L-threonylcarbamoyladenylate synthase makes an intermediate needed for tRNA modification, and the target here came from the version found in a Nitrososphaerales archaeon. The site was built largely from loops, with several arginines, a cluster of serines and threonines, and a few hydrophobic patches.

Target sequence: MRPIKIMECASEEAIKEAARVVSQGGLVVYPTDTVYGLGCDPFNGNAVDRIFKVKGRPSRPMPILVSSIERAEQLVELGKVGAVLASKFWPGALTIVAPIKVNISLPENLTCGFKTLGVRVPNHNCALKLIGGAGGFLVGTSANRSGEKPSLTVEEAVNSLQQSVDIYLDGGRVMLGRESTVLDISREEPVVVREGAISKETIFGVLRSVGLI

Starting minibinder, 92 residues long: MKVLSYELFEQEYIDDEGSDYALIYLEDENGKEYIVIIYQYNDKEIGLILFSKDFKILKQKRKKIPKKLKFDEENIEFLKEQAIELLKEYQQ

A model of the two together, with the target as the first chain:
Amino acid sequence: MRPIKIMECASEEAIKEAARVVSQGGLVVYPTDTVYGLGCDPFNGNAVDRIFKVKGRPSRPMPILVSSIERAEQLVELGKVGAVLASKFWPGALTIVAPIKVNISLPENLTCGFKTLGVRVPNHNCALKLIGGAGGFLVGTSANRSGEKPSLTVEEAVNSLQQSVDIYLDGGRVMLGRESTVLDISREEPVVVREGAISKETIFGVLRSVGLI
Amino acid sequence: MKVLSYELFEQEYIDDEGSDYALIYLEDENGKEYIVIIYQYNDKEIGLILFSKDFKILKQKRKKIPKKLKFDEENIEFLKEQAIELLKEYQQ
Repeated sequence: MRPIKIMECASEEAIKEAARVVSQGGLVVYPTDTVYGLGCDPFNGNAVDRIFKVKGRPSRPMPILVSSIERAEQLVELGKVGAVLASKFWPGALTIVAPIKVNISLPENLTCGFKTLGVRVPNHNCALKLIGGAGGFLVGTSANRSGEKPSLTVEEAVNSLQQSVDIYLDGGRVMLGRESTVLDISREEPVVVREGAISKETIFGVLRSVGLI
Repeated sequence: MKVLSYELFEQEYIDDEGSDYALIYLEDENGKEYIVIIYQYNDKEIGLILFSKDFKILKQKRKKIPKKLKFDEENIEFLKEQAIELLKEYQQ
């Protein structure tokens, strides 16, 4: 039984090691503004499979956390609605589900064959440094087994996932303690998939204020 | 085609994929086995994904529903019907 590897996320060494783990198809737990994330290289189908095995359920579509709006636009068509939402809420707790760009190839077990993808720029320095060090893209799902509470500390994530994760980054207690809000803009009108840390009233208020709805 | 078994999951906490779901285990006319996950995508839609026995994704869709679905014994026959429909669509 290998020891559990936990590193302080403020350390430059910790970020480099976690990015190396990701580049080799490994799993990382990392703090975000919302909850602790469980991530891997989103272009590595075997790593994505490991995420679902660790969480204890079959695949469902997962979002990709990105280091910037420019990285999000490499993956998806944000359009005018998406650009306004990104400018107002990113970095932050809004996941935008948008159409995947035609020339982007992602593993089927990540997208589950759907033509849309959730993307978010998280508001956490450790998360941003890790995502950047990993090439700009990182899977982001909650760091817990399916059916358990989202992890708000690295200790909670370790208690849930134990040796199934290759490295844990400790950033203390997360700020928000709720998952991101998920908005699907791939259709003619925006649809709330999940109301999380940002209220739908706030999101639609912004869109109305600029005449997009 | 027939349903071999099912599992209903109530999720108390919202995670990134975050909703109640069902696993429906199917067998086709040749005895080949499949798994369907059905989950609440939003208040007006469910998501469905068909897997092989070894969890390879074979087909998926989202389906409009008149109102948010409870994933319980009252609705299990509807869920079974949706799973069978998805398998039939895949095999066409």

All structures and binding outcomes here were computed predictions, not measurements. Each variant was made from, and compared with, the best design so far, called the reference.

## Isoleucine 57 to valine

The binder's Ile57 sat in a loop against the target's Asn109 and Cys112. With valine there, the variant ranked higher and became the reference. Val57 kept both partners, added the target's Glu108 and made a backbone hydrogen bond to Asn109. The smaller side chain may have let the loop settle closer, though contacts also shifted elsewhere.

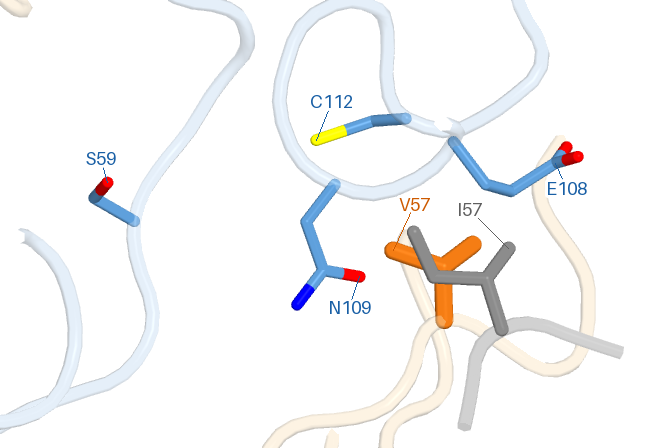
Isoleucine 57 (gray) to valine (orange), with the target's Glu108, Asn109 and Cys112 in blue. Throughout, dashed lines are the polar contacts of just the one model drawn; the text goes by what most predictions agree on, which may be fewer bonds.

## Tyrosine 13 to phenylalanine

In another binder loop, Tyr13 lay against the target's Lys149 and Pro150 and hydrogen bonded to the Lys149 backbone. Removing its hydroxyl left the ranking about the same. Phe13 touched the target's Pro150 and Arg178, suggesting that the bond was dispensable.

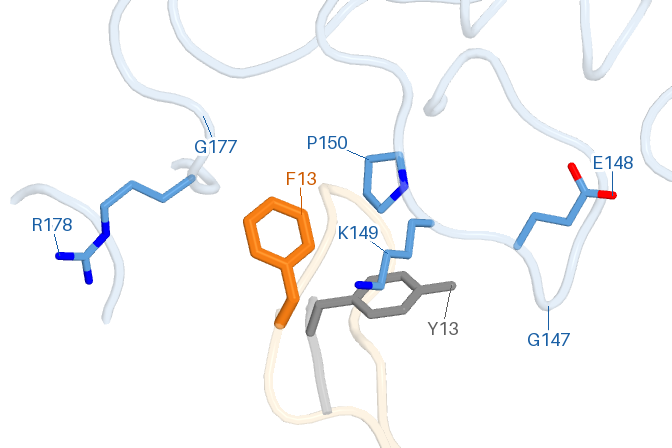
Tyrosine 13 to phenylalanine, near the target's Lys149, Pro150 and Arg178.

## Changes at 17, 18, 37 and 62

This variant changed glutamate 17 to aspartate, glycine 18 to aspartate, isoleucine 37 to methionine and arginine 62 to tyrosine. In the binder's loop, Glu17 had contacted the target's Arg60, which Gly18 only grazed. On its strands, Ile37 had touched the target's Ser59, and Arg62 had rested on the target's Phe114, near the like charge of Arg187.

The combination ranked higher and was carried forward. Both aspartates formed salt bridges with the target's Arg57. Asp17 also hydrogen bonded to the target's Thr141, while Asp18 paired with Arg60 and bonded to Ser146 and the Gly147 backbone. Met37 lay against the target's Pro58 and Arg60, and Tyr62 stayed on Phe114 without the repulsion. Better charge matching probably helped, but no single change could be credited.

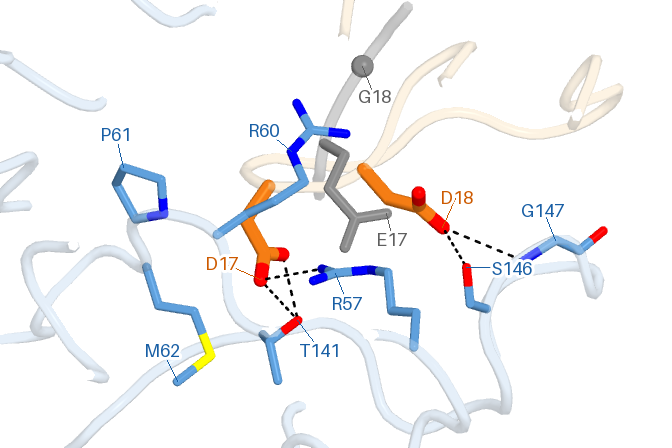
Glutamate 17 and glycine 18 to aspartate, with the target's Arg57, Arg60, Thr141 and Ser146.

## Isoleucine 14 to threonine

The binder's loop residue Ile14 only brushed the target's Glu179 and Arg194. Threonine ranked level with the reference. It too made only glancing contacts, so little seemed to depend on this side chain.

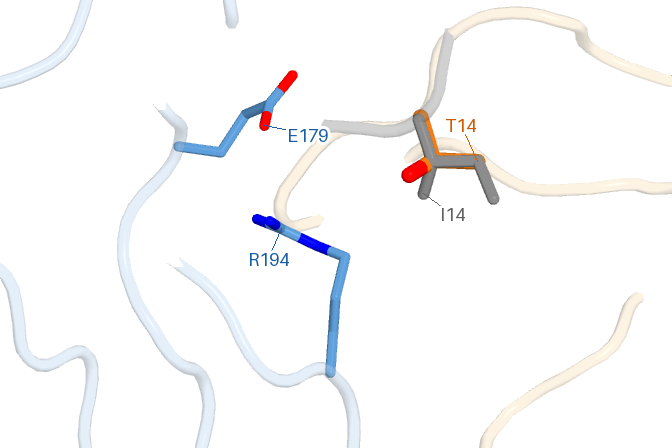
Isoleucine 14 to threonine, beside the target's Glu179 and Arg194.

## Isoleucine 49 to tyrosine

From the binder's fourth strand, Ile49 nestled against the target's Arg60, Cys112 and Phe114. The tyrosine variant ranked far lower. No reliable model of the complex emerged, so crowding by the larger, more polar ring remained a guess.

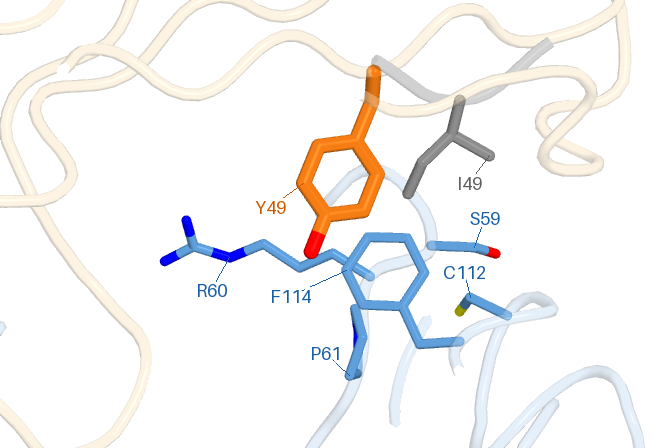
Isoleucine 49 to tyrosine, with the target's Arg60, Cys112 and Phe114.

## Aspartate 15 to serine

The binder's loop residue Asp15 formed a salt bridge with the target's Lys55, a hydrogen bond to Ser142 and a backbone bond to Arg194. Serine hardly moved the ranking. It touched the target's Glu179 and kept the backbone bond, implying that the charge was optional here.

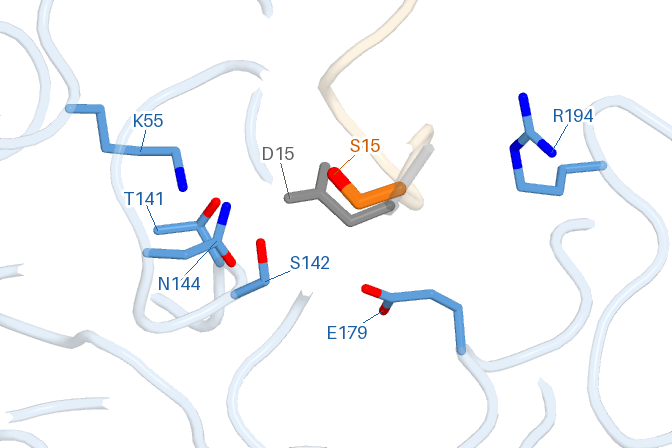
Aspartate 15 to serine, near the target's Lys55, Ser142 and Arg194.

## Glutamine 60 to serine

On the binder's fifth strand, Gln60 stretched across the target's Cys112, Gly113 and Phe114, hydrogen bonding to the Gly113 backbone. Serine ranked higher, giving a new reference. It bonded to the Cys112 backbone instead and still touched Phe114. A short polar group may have fitted this loop more neatly, with less flexibility to give up.

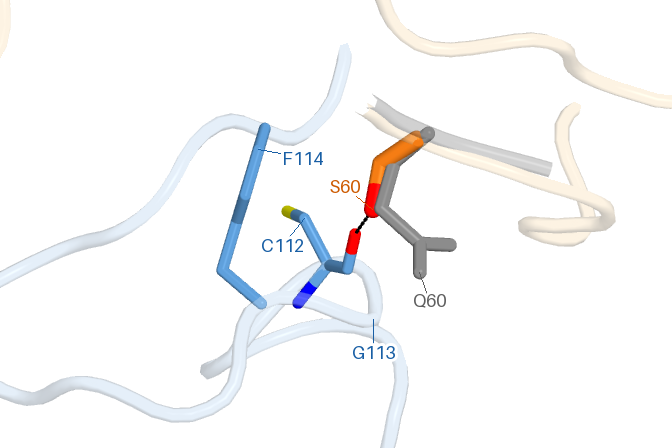
Glutamine 60 to serine, against the target's Cys112, Gly113 and Phe114.

## Changes at 16, 37, 45 and 49

The changes were aspartate 16 to asparagine, methionine 37 to phenylalanine, glutamate 45 to glutamine and isoleucine 49 to valine. The binder's Asp16 had contacted the target's Ser180, Val182 and Arg194, and Glu45 had formed a salt bridge with the target's Arg187. Met37 and Ile49 had both touched the target's Arg60, with Ile49 also reaching Cys112 and Phe114.

Together they ranked far lower. Asn16 retained only Arg194, Gln45 had no lasting partner and Val49 reached only Cys112, while Phe37 lay along the target's Pro58 to Arg60. The binder's Asp17 also lost its salt bridge to the target's Arg57. Lost charge pairs and thinner packing were plausible causes, but their effects could not be separated.

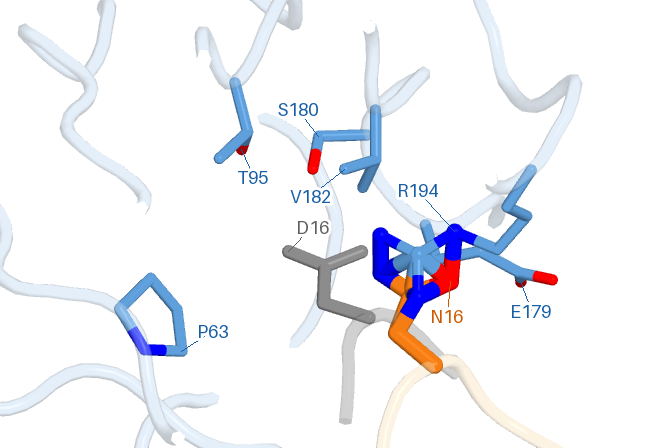
Aspartate 16 to asparagine, with the target's Ser180, Val182 and Arg194.

## Lysine 32 to asparagine

Lys32, on the binder's third strand, had no consistent contact with the target. The asparagine variant ranked about the same, presumably because it too stayed out of the interface.

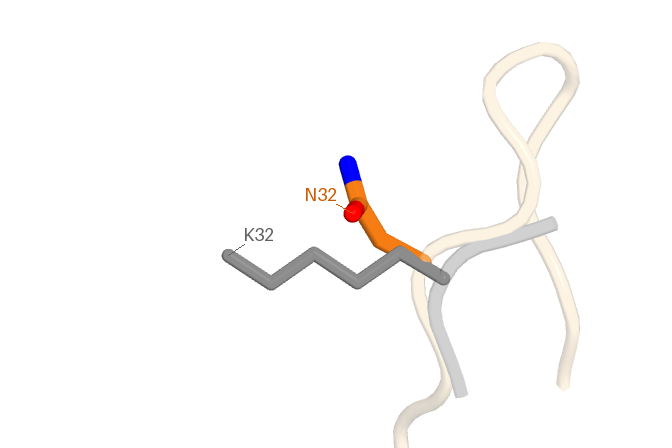
Lysine 32 to asparagine, with no target residue close enough to draw.

## Tyrosine 41 to isoleucine

On the same strand, Tyr41 hydrogen bonded to the target's Asp184 and leaned on Val193. Replacing it gave a variant that ranked lower. Ile41 merely grazed Val193, and its shorter reach and missing hydroxyl probably explained the drop.

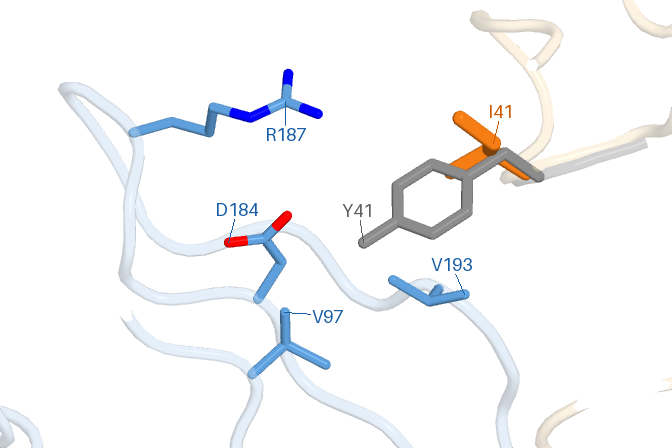
Tyrosine 41 to isoleucine, near the target's Asp184 and Val193.

## Phenylalanine 51 to histidine

The binder's Phe51, on the fourth strand, covered the target's Pro58 and Ser59. Histidine made no real difference to the ranking. It only skimmed those residues, suggesting that close packing here was not essential.

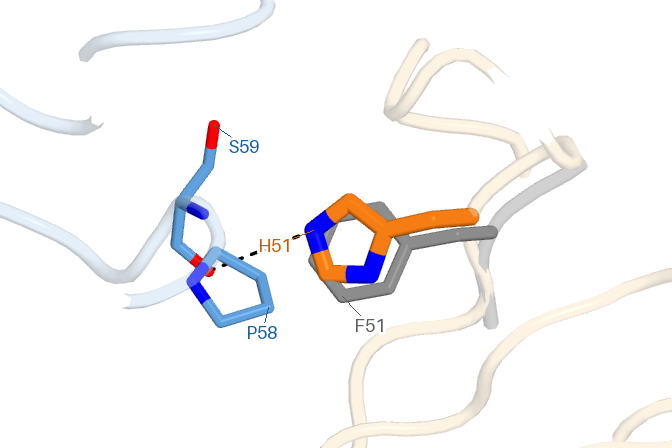
Phenylalanine 51 to histidine, beside the target's Pro58 and Ser59.

## Aspartate 15 to serine, revisited

In the reference that now carried Ser60, the binder's Asp15 contacted the target's Ser142, Glu179 and Arg194. Serine again ranked about level. All three contacts became faint, another sign that this position contributed little.

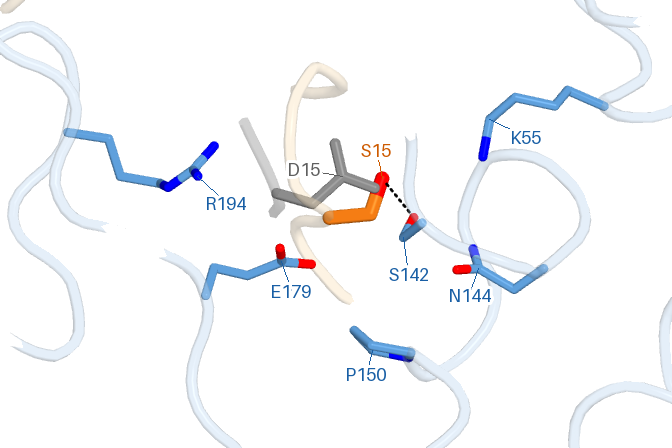
Aspartate 15 to serine, with the target's Ser142, Glu179 and Arg194.

## Glutamate 12 to lysine

The binder's loop residue Glu12 scarcely reached the target's Gly147. The ranking held steady when its charge was reversed. Lys12 was equally peripheral, which likely explained the tolerance.

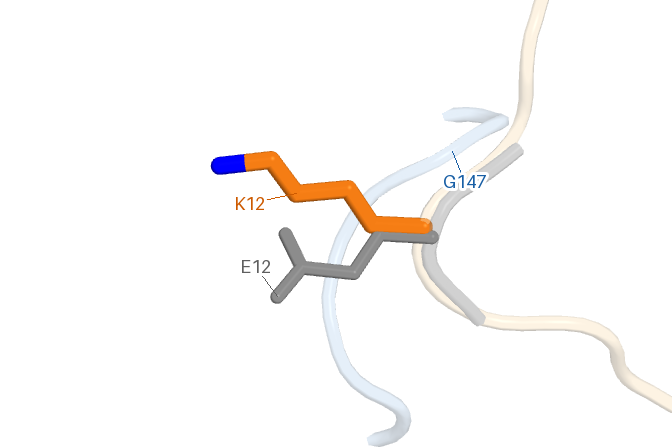
Glutamate 12 to lysine, near the target's Gly147.

## Glutamine 11 to leucine

Next door, the binder's Gln11 hydrogen bonded to the target's Ser146 and the Gly147 backbone. Leucine ranked on a par with it. Leu11 rested on Gly147 without either bond, so those bonds may have offered little over bonds to water.

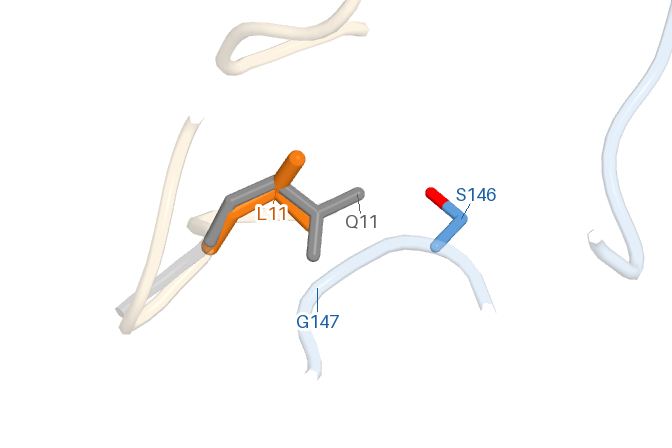
Glutamine 11 to leucine, beside the target's Ser146 and Gly147.

## Phenylalanine 55 to methionine

Phe55 reached from a binder loop onto the target's Pro58. With methionine, the ranking was essentially unchanged. Met55 covered the same proline, suggesting that a nonpolar chain could stand in for the ring.

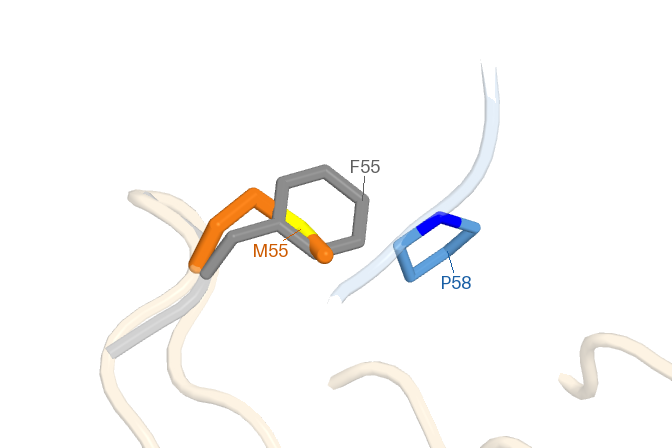
Phenylalanine 55 to methionine, against the target's Pro58.

## Tyrosine 13 to phenylalanine, revisited

The binder's Tyr13 now lay along the target's Glu148, Lys149 and Pro150. Once more, phenylalanine ranked about the same. It preserved all three contacts, so the ring alone appeared sufficient.

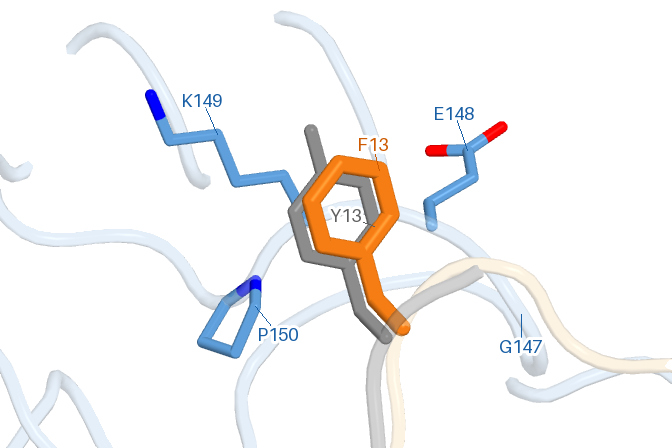
Tyrosine 13 to phenylalanine, along the target's Glu148, Lys149 and Pro150.

## Serine 60 to leucine

The binder's Ser60 hydrogen bonded to the backbone of the target's Cys112 and touched Phe114. Leucine ranked far lower. It pressed against the target's Gly113 and Phe114 but made no hydrogen bond. Both serine and the larger glutamine had bonded to this backbone, so lost polarity was a likelier cause than size alone.

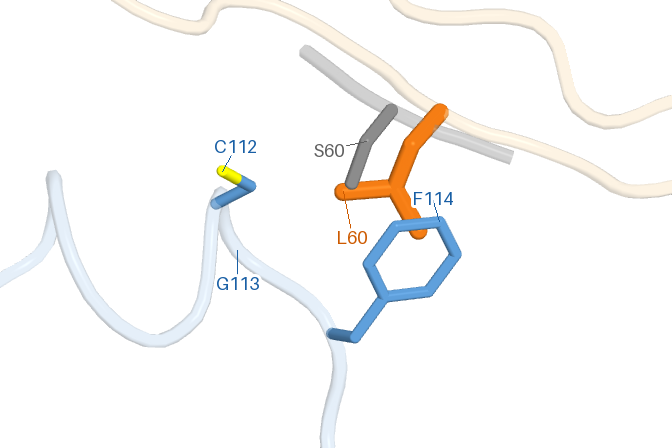
Serine 60 to leucine, with the target's Cys112, Gly113 and Phe114.

## Aspartate 16 to glutamate

The binder's Asp16 hydrogen bonded to the target's Ser180, touched Val182 and made a backbone bond to Arg194. Lengthening it left the variant level with the reference. Glu16 kept the first two contacts and traded the third for a bond to the target's Thr95, perhaps an even exchange.

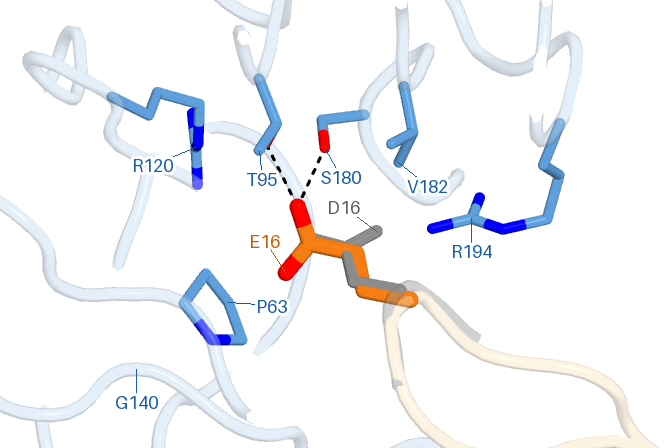
Aspartate 16 to glutamate, near the target's Thr95, Ser180 and Val182.

## What this target wants

The best design was the reference established by glutamine 60 to serine, which also carried Asp17, Asp18, Met37, Val57 and Tyr62. It ranked far higher than the start, and its interface was predicted with confidence.

Final sequence: MKVLSYELFEQEYIDDDDSDYALIYLEDENGKEYIVMIYQYNDKEIGLILFSKDFKVLKSKYKKIPKKLKFDEENIEFLKEQAIELLKEYQQ

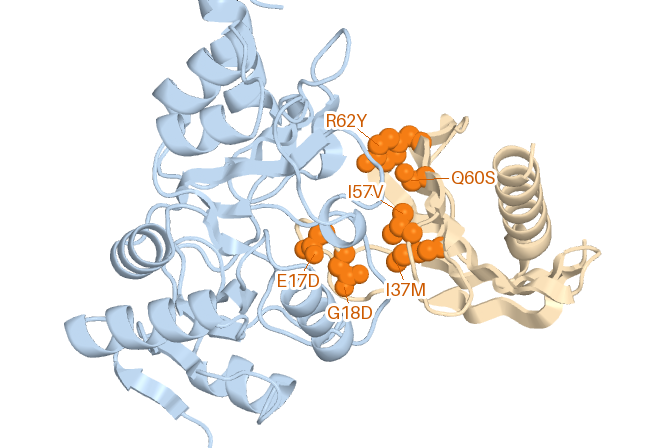
The final complex, with the target pale blue, the binder pale orange and side chains that differ from the start as orange spheres.

The predictions favored an acidic binder loop: aspartate or glutamate at 16 beside the target's Ser180, and aspartates at 17 and 18 facing its Arg57. The binder's Glu45 paired with the target's Arg187, and a neutral Tyr62 replaced a positive charge nearby. The case for these charges rested on grouped changes.

Single changes gave clearer guidance on binder positions, favoring valine at 57, a small polar side chain at 60 that could bond to the target's backbone, and tyrosine at 41 to reach the target's Asp184. Isoleucine suited position 49, against the target's Cys112 and Phe114. Binder positions 11 to 15, 32, 51 and 55 tolerated the changes tried. The predictions argued against tyrosine at 49, leucine at 60, isoleucine at 41, and the combination that neutralized 16 and 45 while reshaping 37 and 49.